The starting design is a 94-residue minibinder with three helices, two of which lie against its target, a phage integrase central domain-containing protein from Sphingomonas. The target sequence shown may be just one domain of that protein.

Target: MKAELAAKTTYGLVAEEYIQKKEREGRLPATIKKSRWFLELPGGIANRPIALVTPHELLDVLKRVKRRGYHETALRLRSFAGRAFRYGFATLRTERNSADILRVSLTAPKLKHHAAII

Starting design: MLSKYEIYALQSDMQDDMMEELFDALEDLSKKGKSKKDKLKVVEEFRELHFIKVKIFFKKYKSDLNKKKLKMIKELINEFFGELDYISEFVINN

This is the structural model for those sequences.
């Protein structure tokens, strides 16, 4: 029973619940529209059980967005996913947040400047 | 009293909300044909706004804070500033 419900509780279902919550709280329609666009990305994680999404899977999605030239969109997507996973955690749908760990991976400092310090 | 995770989630949600607002502001500046300098100024305004929001958070939750929670918040601040630096570099180069 519990394992079957976990398998049916997808990232997309949790993220849609989160979007509806933010919509009820008065978040701007344009922001809501962009959030829903993230759920419709080809090759995204919407159909994956939220509890099973790994940082590697999410990073692959983010890298595809960046390769298409949408660097700001990749940061927006990671940020949205972080909120969706934290909502999933707060509602007992997952015990991990595969998006928050990726924040550093997207914004690593330039090594040239840091090497001069070391 | 808020747990370490609850404080983490509040700070992370605040930072992610600010990131979304920043990108909306930058998009609006682009639609209005504003310069790279105007965009960089907005990024720096958001850096200052973030400090203000953290101060407000500390005042509101002073009794909930300890050394471990403060260290965690400092790490989150550094990560957010890293994101702002990345955005600034992207604005400069594009």
């Amino acid at each position: 029973m519990k394992a079957e419900l976990a398998a049916k509780t997808t990232y997309g279902l949790v993220a849609e619940e989160y979007i509806q919550k933010k919509e009820r709280e008065g978040r701007l329609p344009a922001t809501i529209k962009k959030s829903r666009w993230f759920l419709e990305l080809p090759g995204g994680i919407a159909n994956r059980p939220i509890a099973l999404v790994t940082p590697h899977e999410l990073l692959d999605v983010l890298k595809r967005v960046k390769r298409r030239g949408y660097h700001e969109t990749a940061l927006r997507l990671r940020s949205f996913a972080g909120r969706a996973f934290r909502y999933g955690f707060a509602t007992l749908r997952t015990e991990r947040n595969s998006a928050d760990i990726l924040r550093v991976s997207l914004t690593a400092p330039k090594l040239k400047h840091h090497a001069a310090i070391i | 009293m808020l747990s370490k995770y609850e404080i983490y989630a509040l700070q992370s949600d605040m930072q992610d909300d600010m990131m979304e607002e920043l990108f909306d502001a930058l998009e609006d500046l682009s639609k209005k044909g504003k310069s790279k300098k105007d965009k960089l100024k907005v990024v720096e305004e958001f850096r200052e706004l973030h400090f203000i929001k953290v101060k407000i958070f500390f005042k509101k939750y002073k009794s909930d804070l300890n050394k471990k929670k403060l260290k965690m918040i400092k790490e989150l601040i550094n990560e957010f500033f890293g994101e702002l630096d990345y955005i600034s570099e992207f604005v400069i180069n594009n």

The binder's first helix presents acidic side chains to a basic surface. D13, D16, D17, E20, D24 and E27 form salt bridges across target R27, K34, R76, R78, R83 and R86, while binder F23 rests on target E72, L75 and R76. From the third helix, E79 and E83 pair with target R103, and Y86 and F90 sit around target H71 and L75.

Every structure here, and every gain, loss or lack of change, is computed rather than measured. Each trial is built on, and compared with, the best design so far, called the working design.

## Trial 1: E83V

Which way does E83V move binding? In the prediction, neither way. The binder's glutamate forms a salt bridge with target R103, whereas valine only grazes R103 and V104. The binder shifts, and its Y8 and S12 pick up hydrogen bonds to that arginine, which may offset the loss. The working design keeps E83.

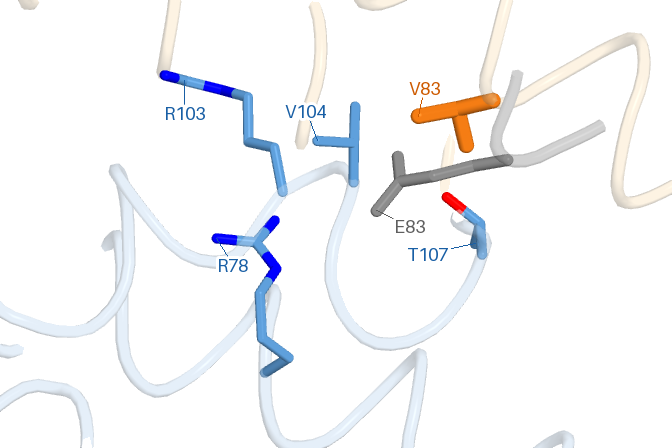
E83V near target R78, R103, V104 and T107, with the old side chain in gray, the new one in orange and target residues in blue. Dashes in these pictures mark polar contacts in a single prediction; the description keeps to bonds found in a majority of the models.

## Trial 2: D16Q and E83S

Do D16Q and E83S do anything to binding? Yes, they are predicted to weaken it greatly. Binder D16 pairs with target R78 and R86 and hydrogen-bonds to target S79, while E83 pairs with target R103. Both charges vanish, and the variant cannot be placed on the target with confidence. Since valine is tolerated at 83, D16Q is the likelier cause, though it is not tested alone. Neither substitution is kept.

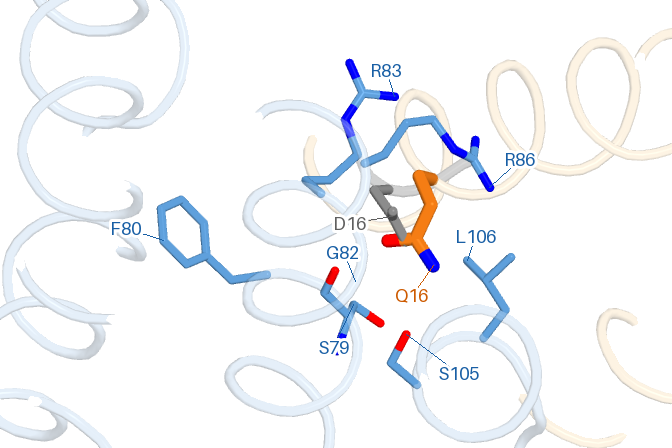
D16Q among target S79, R83, R86 and their neighbours.

## Trial 3: E89S

Is binding diminished in the E89S variant? No, predicted binding is about the same. The binder's glutamate lies against target K110, and the shorter serine makes no lasting contact, so that interaction appears to contribute little. With nothing gained, E89 stays.

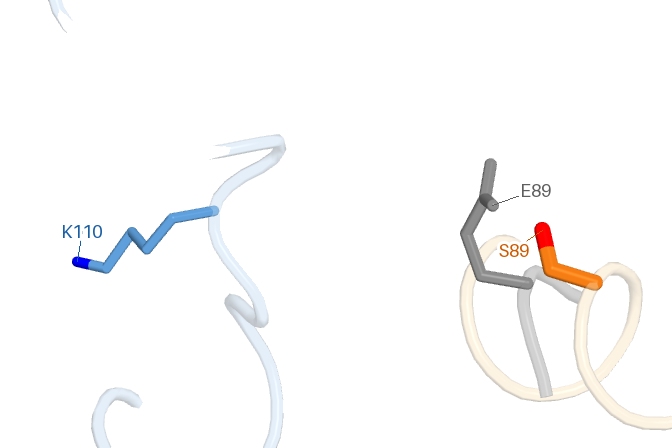
E89S beside target K110.

## Trial 4: M14R

Should M14R be avoided? No, it boosts predicted binding. Neither methionine nor arginine at this first-helix position holds a contact with the target, so the effect is presumably indirect. The binder moves: its D13 gains a salt bridge with target K21, though it also nears the like-charged target E25, and its D16 hydrogen-bonds to target Y18. Binder Y5, Y8 and S12 give up contacts. M14R enters the working design.

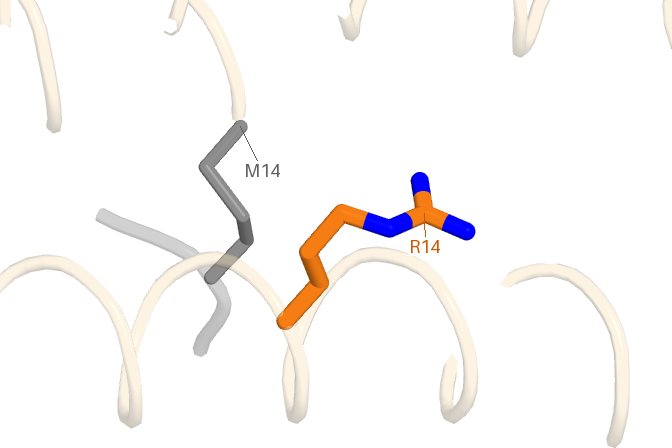
M14R, with no target residue close enough to be drawn.

## Trial 5: R47N and M72E

If R47N and M72E go into the binder, is the complex more or less stable? Much less stable, as modelled. Neither position, in the second and third helices respectively, steadily touches the target before or after. The binder shifts and loses its new links to target K21 and Y18. Both substitutions make it more negative and might disturb its fold, but the contacts single out neither. Both are dropped.

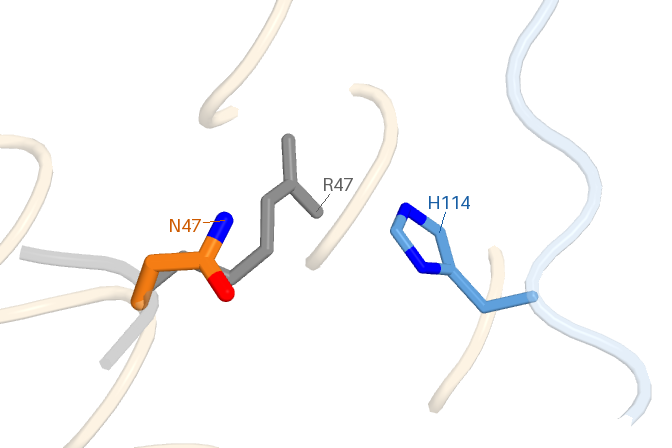
R47N near target H114.

## Trial 6: F81Y and G82S

Is complex formation favoured or disfavoured by F81Y and G82S? The prediction favours it. In the third helix, F81 leans on target I117, a contact that tyrosine does not hold as the binder repositions. Position 82 has no steady contact either way, so direct interactions do not explain the gain. Serine suits a helix better than glycine does and may help, but the two effects cannot be separated. Both join the working design.

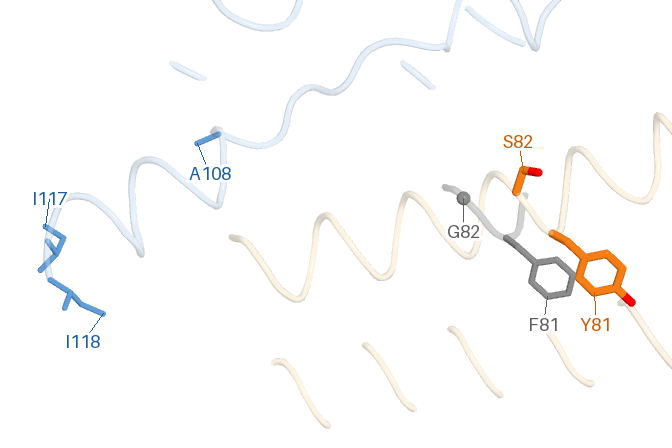
F81Y and G82S near target A108, I117 and I118.

## Trial 7: L26A and S30L

In which direction does binding go with L26A and S30L? Predicted binding deteriorates sharply. Position 26 in the first helix makes no steady target contact, and the faint touch of S30 on target E72 disappears with leucine. The binder shifts, bringing its E27 close to target E72, acid against acid. That repulsion could contribute, as could poorer internal packing from shrinking L26. The pair is discarded.

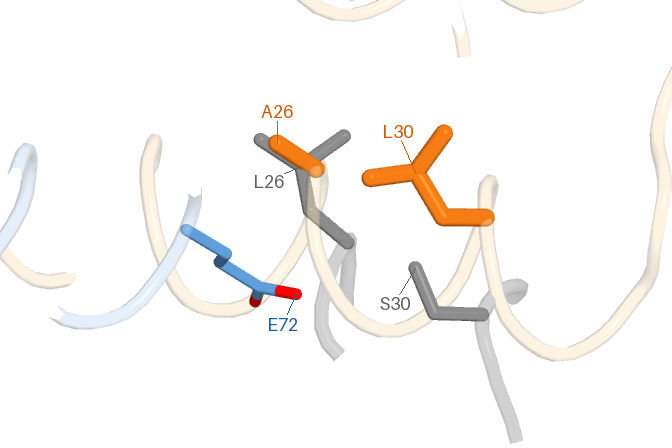
S30L and L26A, with target E72.

## Trial 8: I73V

Does I73V affect binding at all? Not really; the computed effect is neutral. Neither side chain at this third-helix position engages the target, and the binder seems to absorb the loss of a methyl group. The working design retains I73.

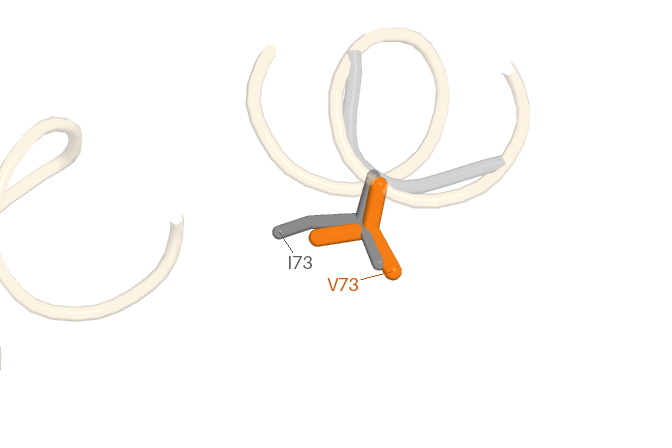
I73V, with the old binder laid onto the new pose and no target residue near enough to draw.

## Trial 9: M72T and Y86K

Is binding reduced by M72T and Y86K? Yes, it is predicted to fall a long way. Binder position 72 has no steady contact with either residue. Y86, however, packs against target L75, R78 and S105 and hydrogen-bonds to the backbone of target L106. Lysine finds the backbone of target L102 instead, loses the packing and puts a positive charge beside target R78. That is a plausible cause, although M72T may share the blame. Neither is carried forward.

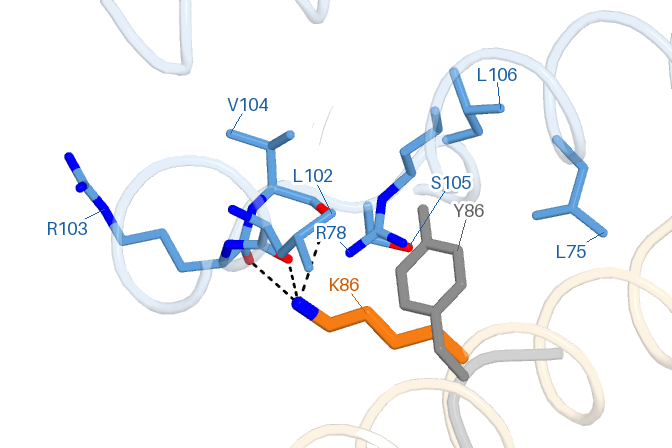
Y86K among target L75, R78, L102, S105 and L106.

## Trial 10: E79F and N94G

Should we steer clear of E79F and N94G? Not necessarily; together they leave predicted binding about level. Binder E79 by now forms a salt bridge with target R86, which phenylalanine trades for nonpolar contact with target A99 and L102. At the binder's tail, glycine loses the light touch of N94 on target H71 and T107. New packing may make up for the lost charge pair. The working design is unchanged.

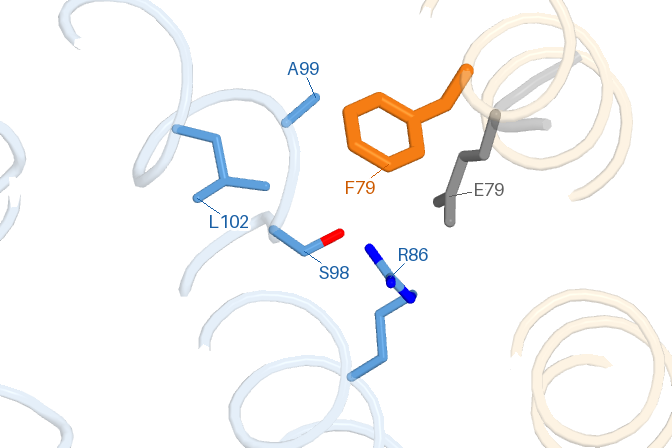
E79F near target R86, S98, A99 and L102.

## Trial 11: M18I and F51I

Would the complex be more or less stable with M18I and F51I? More stable, by prediction. Position 18 in the first helix stays out of steady contact. In the second helix, I51 packs against target I117, which F51 does not, and elsewhere binder E20 settles against target T31. Contact between isoleucines is a reasonable source of the gain, but M18I could also help from within the binder. Both pass into the working design.

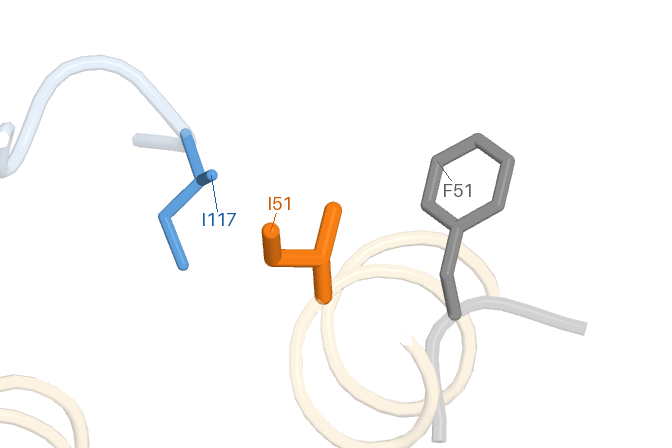
F51I beside target I117.

## Trial 12: M19I and K68E

Do M19I and K68E favour or disfavour complex formation? They strongly disfavour it in the model. Binder M19 brushes target S79 and R83, isoleucine brushes only S79, and position 68 holds no contact either way. The binder shifts: its Y5 leaves target L92 and E95, and its Y8 leaves target R86. New salt bridges from binder D13 and D16 apparently fail to compensate. The small local changes do not reveal which substitution is responsible, and neither is kept.

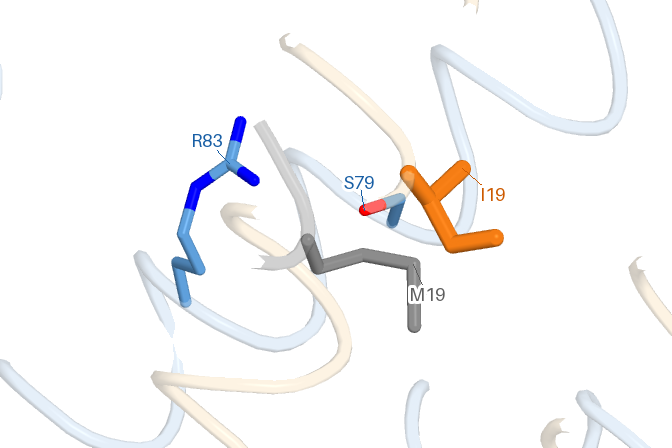
M19I near target S79 and R83.

## Trial 13: A9L

Does A9L send binding up or down? Down, according to the prediction. The binder's alanine just reaches target A90, and leucine packs against it properly. Yet binder Y5 loses its hydrogen bond to target E95, and binder D16 and E83 lose packing on target R86 and S79. The extra bulk may wedge the first helix out of its better fit, so A9 stays.

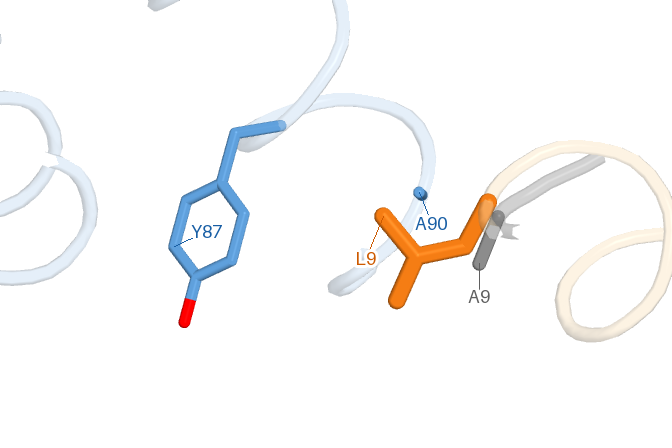
A9L beside target Y87 and A90.

## Trial 14: M19S and E79M

Do M19S and E79M make any difference to binding? Yes, they weaken it greatly in the prediction. Serine at 19 loses the faint contact with target S79 and R83. Binder E79 now pairs with target R86 and hydrogen-bonds to target S98 and the backbone of A99. Methionine gives these up and lies on target R103 and V104 as the binder shifts.

Losing that polar network may hurt, but E79F is tolerated alongside N94G in an earlier design, and both trials replacing M19 fare badly. Either substitution could be responsible, and both are dropped.

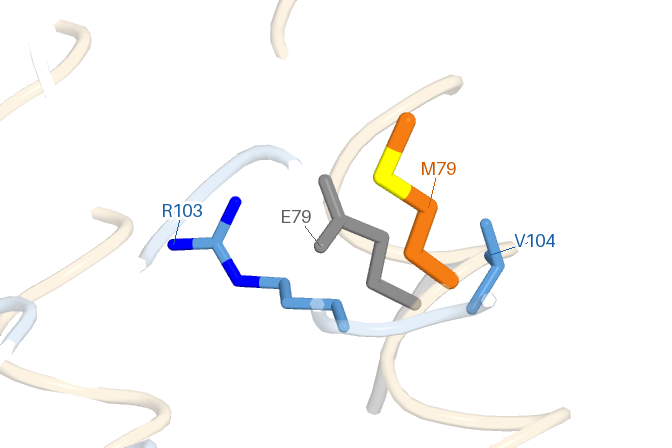
E79M near target R103 and V104, with the old binder laid onto the new pose.

## Trial 15: Y81A and F90L

Is binding diminished with Y81A and F90L? Yes, modelled binding declines. In the working design, Y81 has come to rest on target I117, and alanine loses that contact. Binder F90 spans target H71, E72 and L75, while leucine keeps only H71. The binder shifts, and its Y5 again leaves target L92 and E95. Less aromatic packing at either site could explain the decline, so both rings stay.

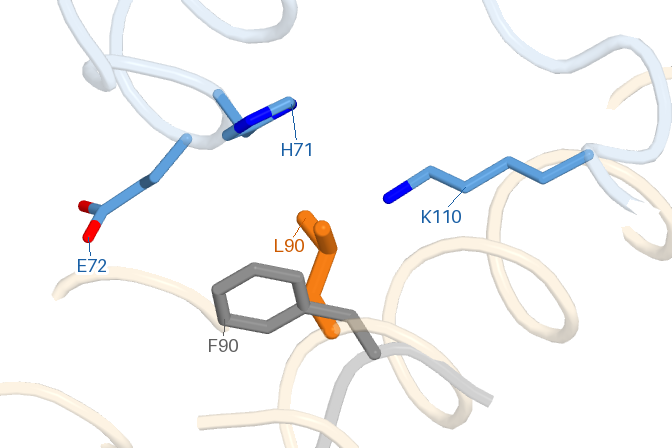
F90L near target H71, E72 and K110, with the old binder laid onto the new pose.

## Trial 16: Q11L and Y81E

Are Q11L and Y81E best avoided? As a pair, yes: predicted binding drops steeply. Position 11 in the first helix has no steady contact before or after. Glutamate at 81 loses the packing on target I117, and binder M72 comes away from target F89. A charged group is a poor partner for isoleucine, which may matter, but Q11L cannot be ruled out. Neither is kept.

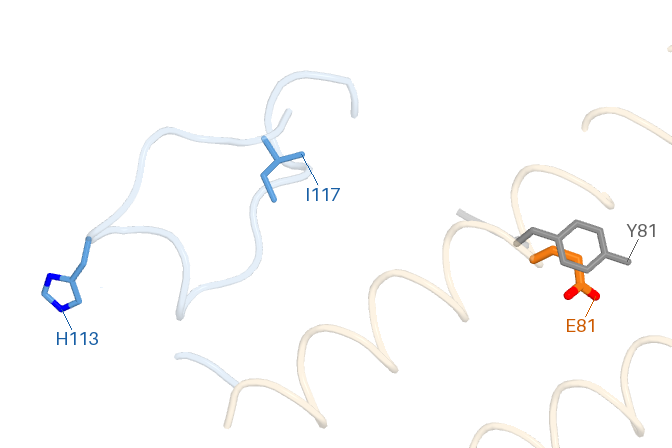
Y81E near target H113 and I117.

## What the target wants

The best design overall comes from trial 11 and carries M14R, M18I, F51I, F81Y and G82S. It is predicted to bind far better than the start, with a confidently modelled interface.

Final design: MLSKYEIYALQSDRQDDIMEELFDALEDLSKKGKSKKDKLKVVEEFRELHIIKVKIFFKKYKSDLNKKKLKMIKELINEFYSELDYISEFVINN

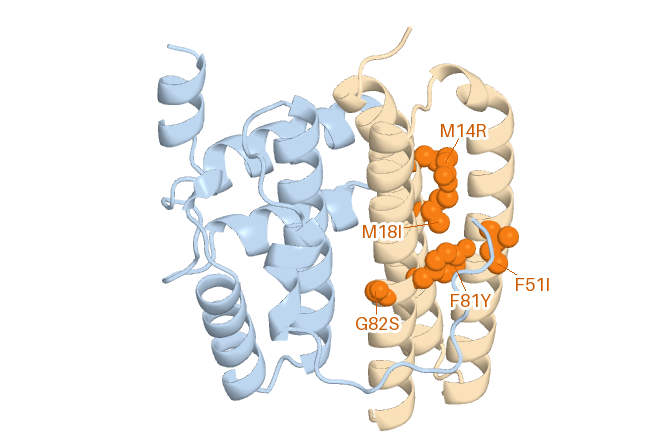
The whole final complex, with the target in pale blue, the binder in pale orange and side chains that differ from the start as orange spheres.

The predictions favour an acidic first helix. Binder D13 and D17 meet target K21, K22 and R27, while D16, E20, D24 and E27 cover target K34, R76, R83 and R86. Of these, only D16 is varied, and never alone. Binder E79 also pairs with target R86, although the charges at 79, 83 and 89 appear replaceable in earlier designs.

Around those charges, the favoured design uses aromatic and nonpolar packing. Binder Y5, Y8 and M72 gather at target F89, binder F23, Y86, I87 and F90 surround target L75, and binder I51 and Y81 meet target I117. Position 9 is better as alanine than leucine. Arginine is favoured at 14 despite making no steady contact, so positions off the interface deserve attention too.

The predictions argue against extra bulk at 9 and, less certainly because these substitutions come in pairs, against neutralising D16, placing a positive charge beside target R78, removing the rings at 81, 86 or 90, and replacing M19 or M72.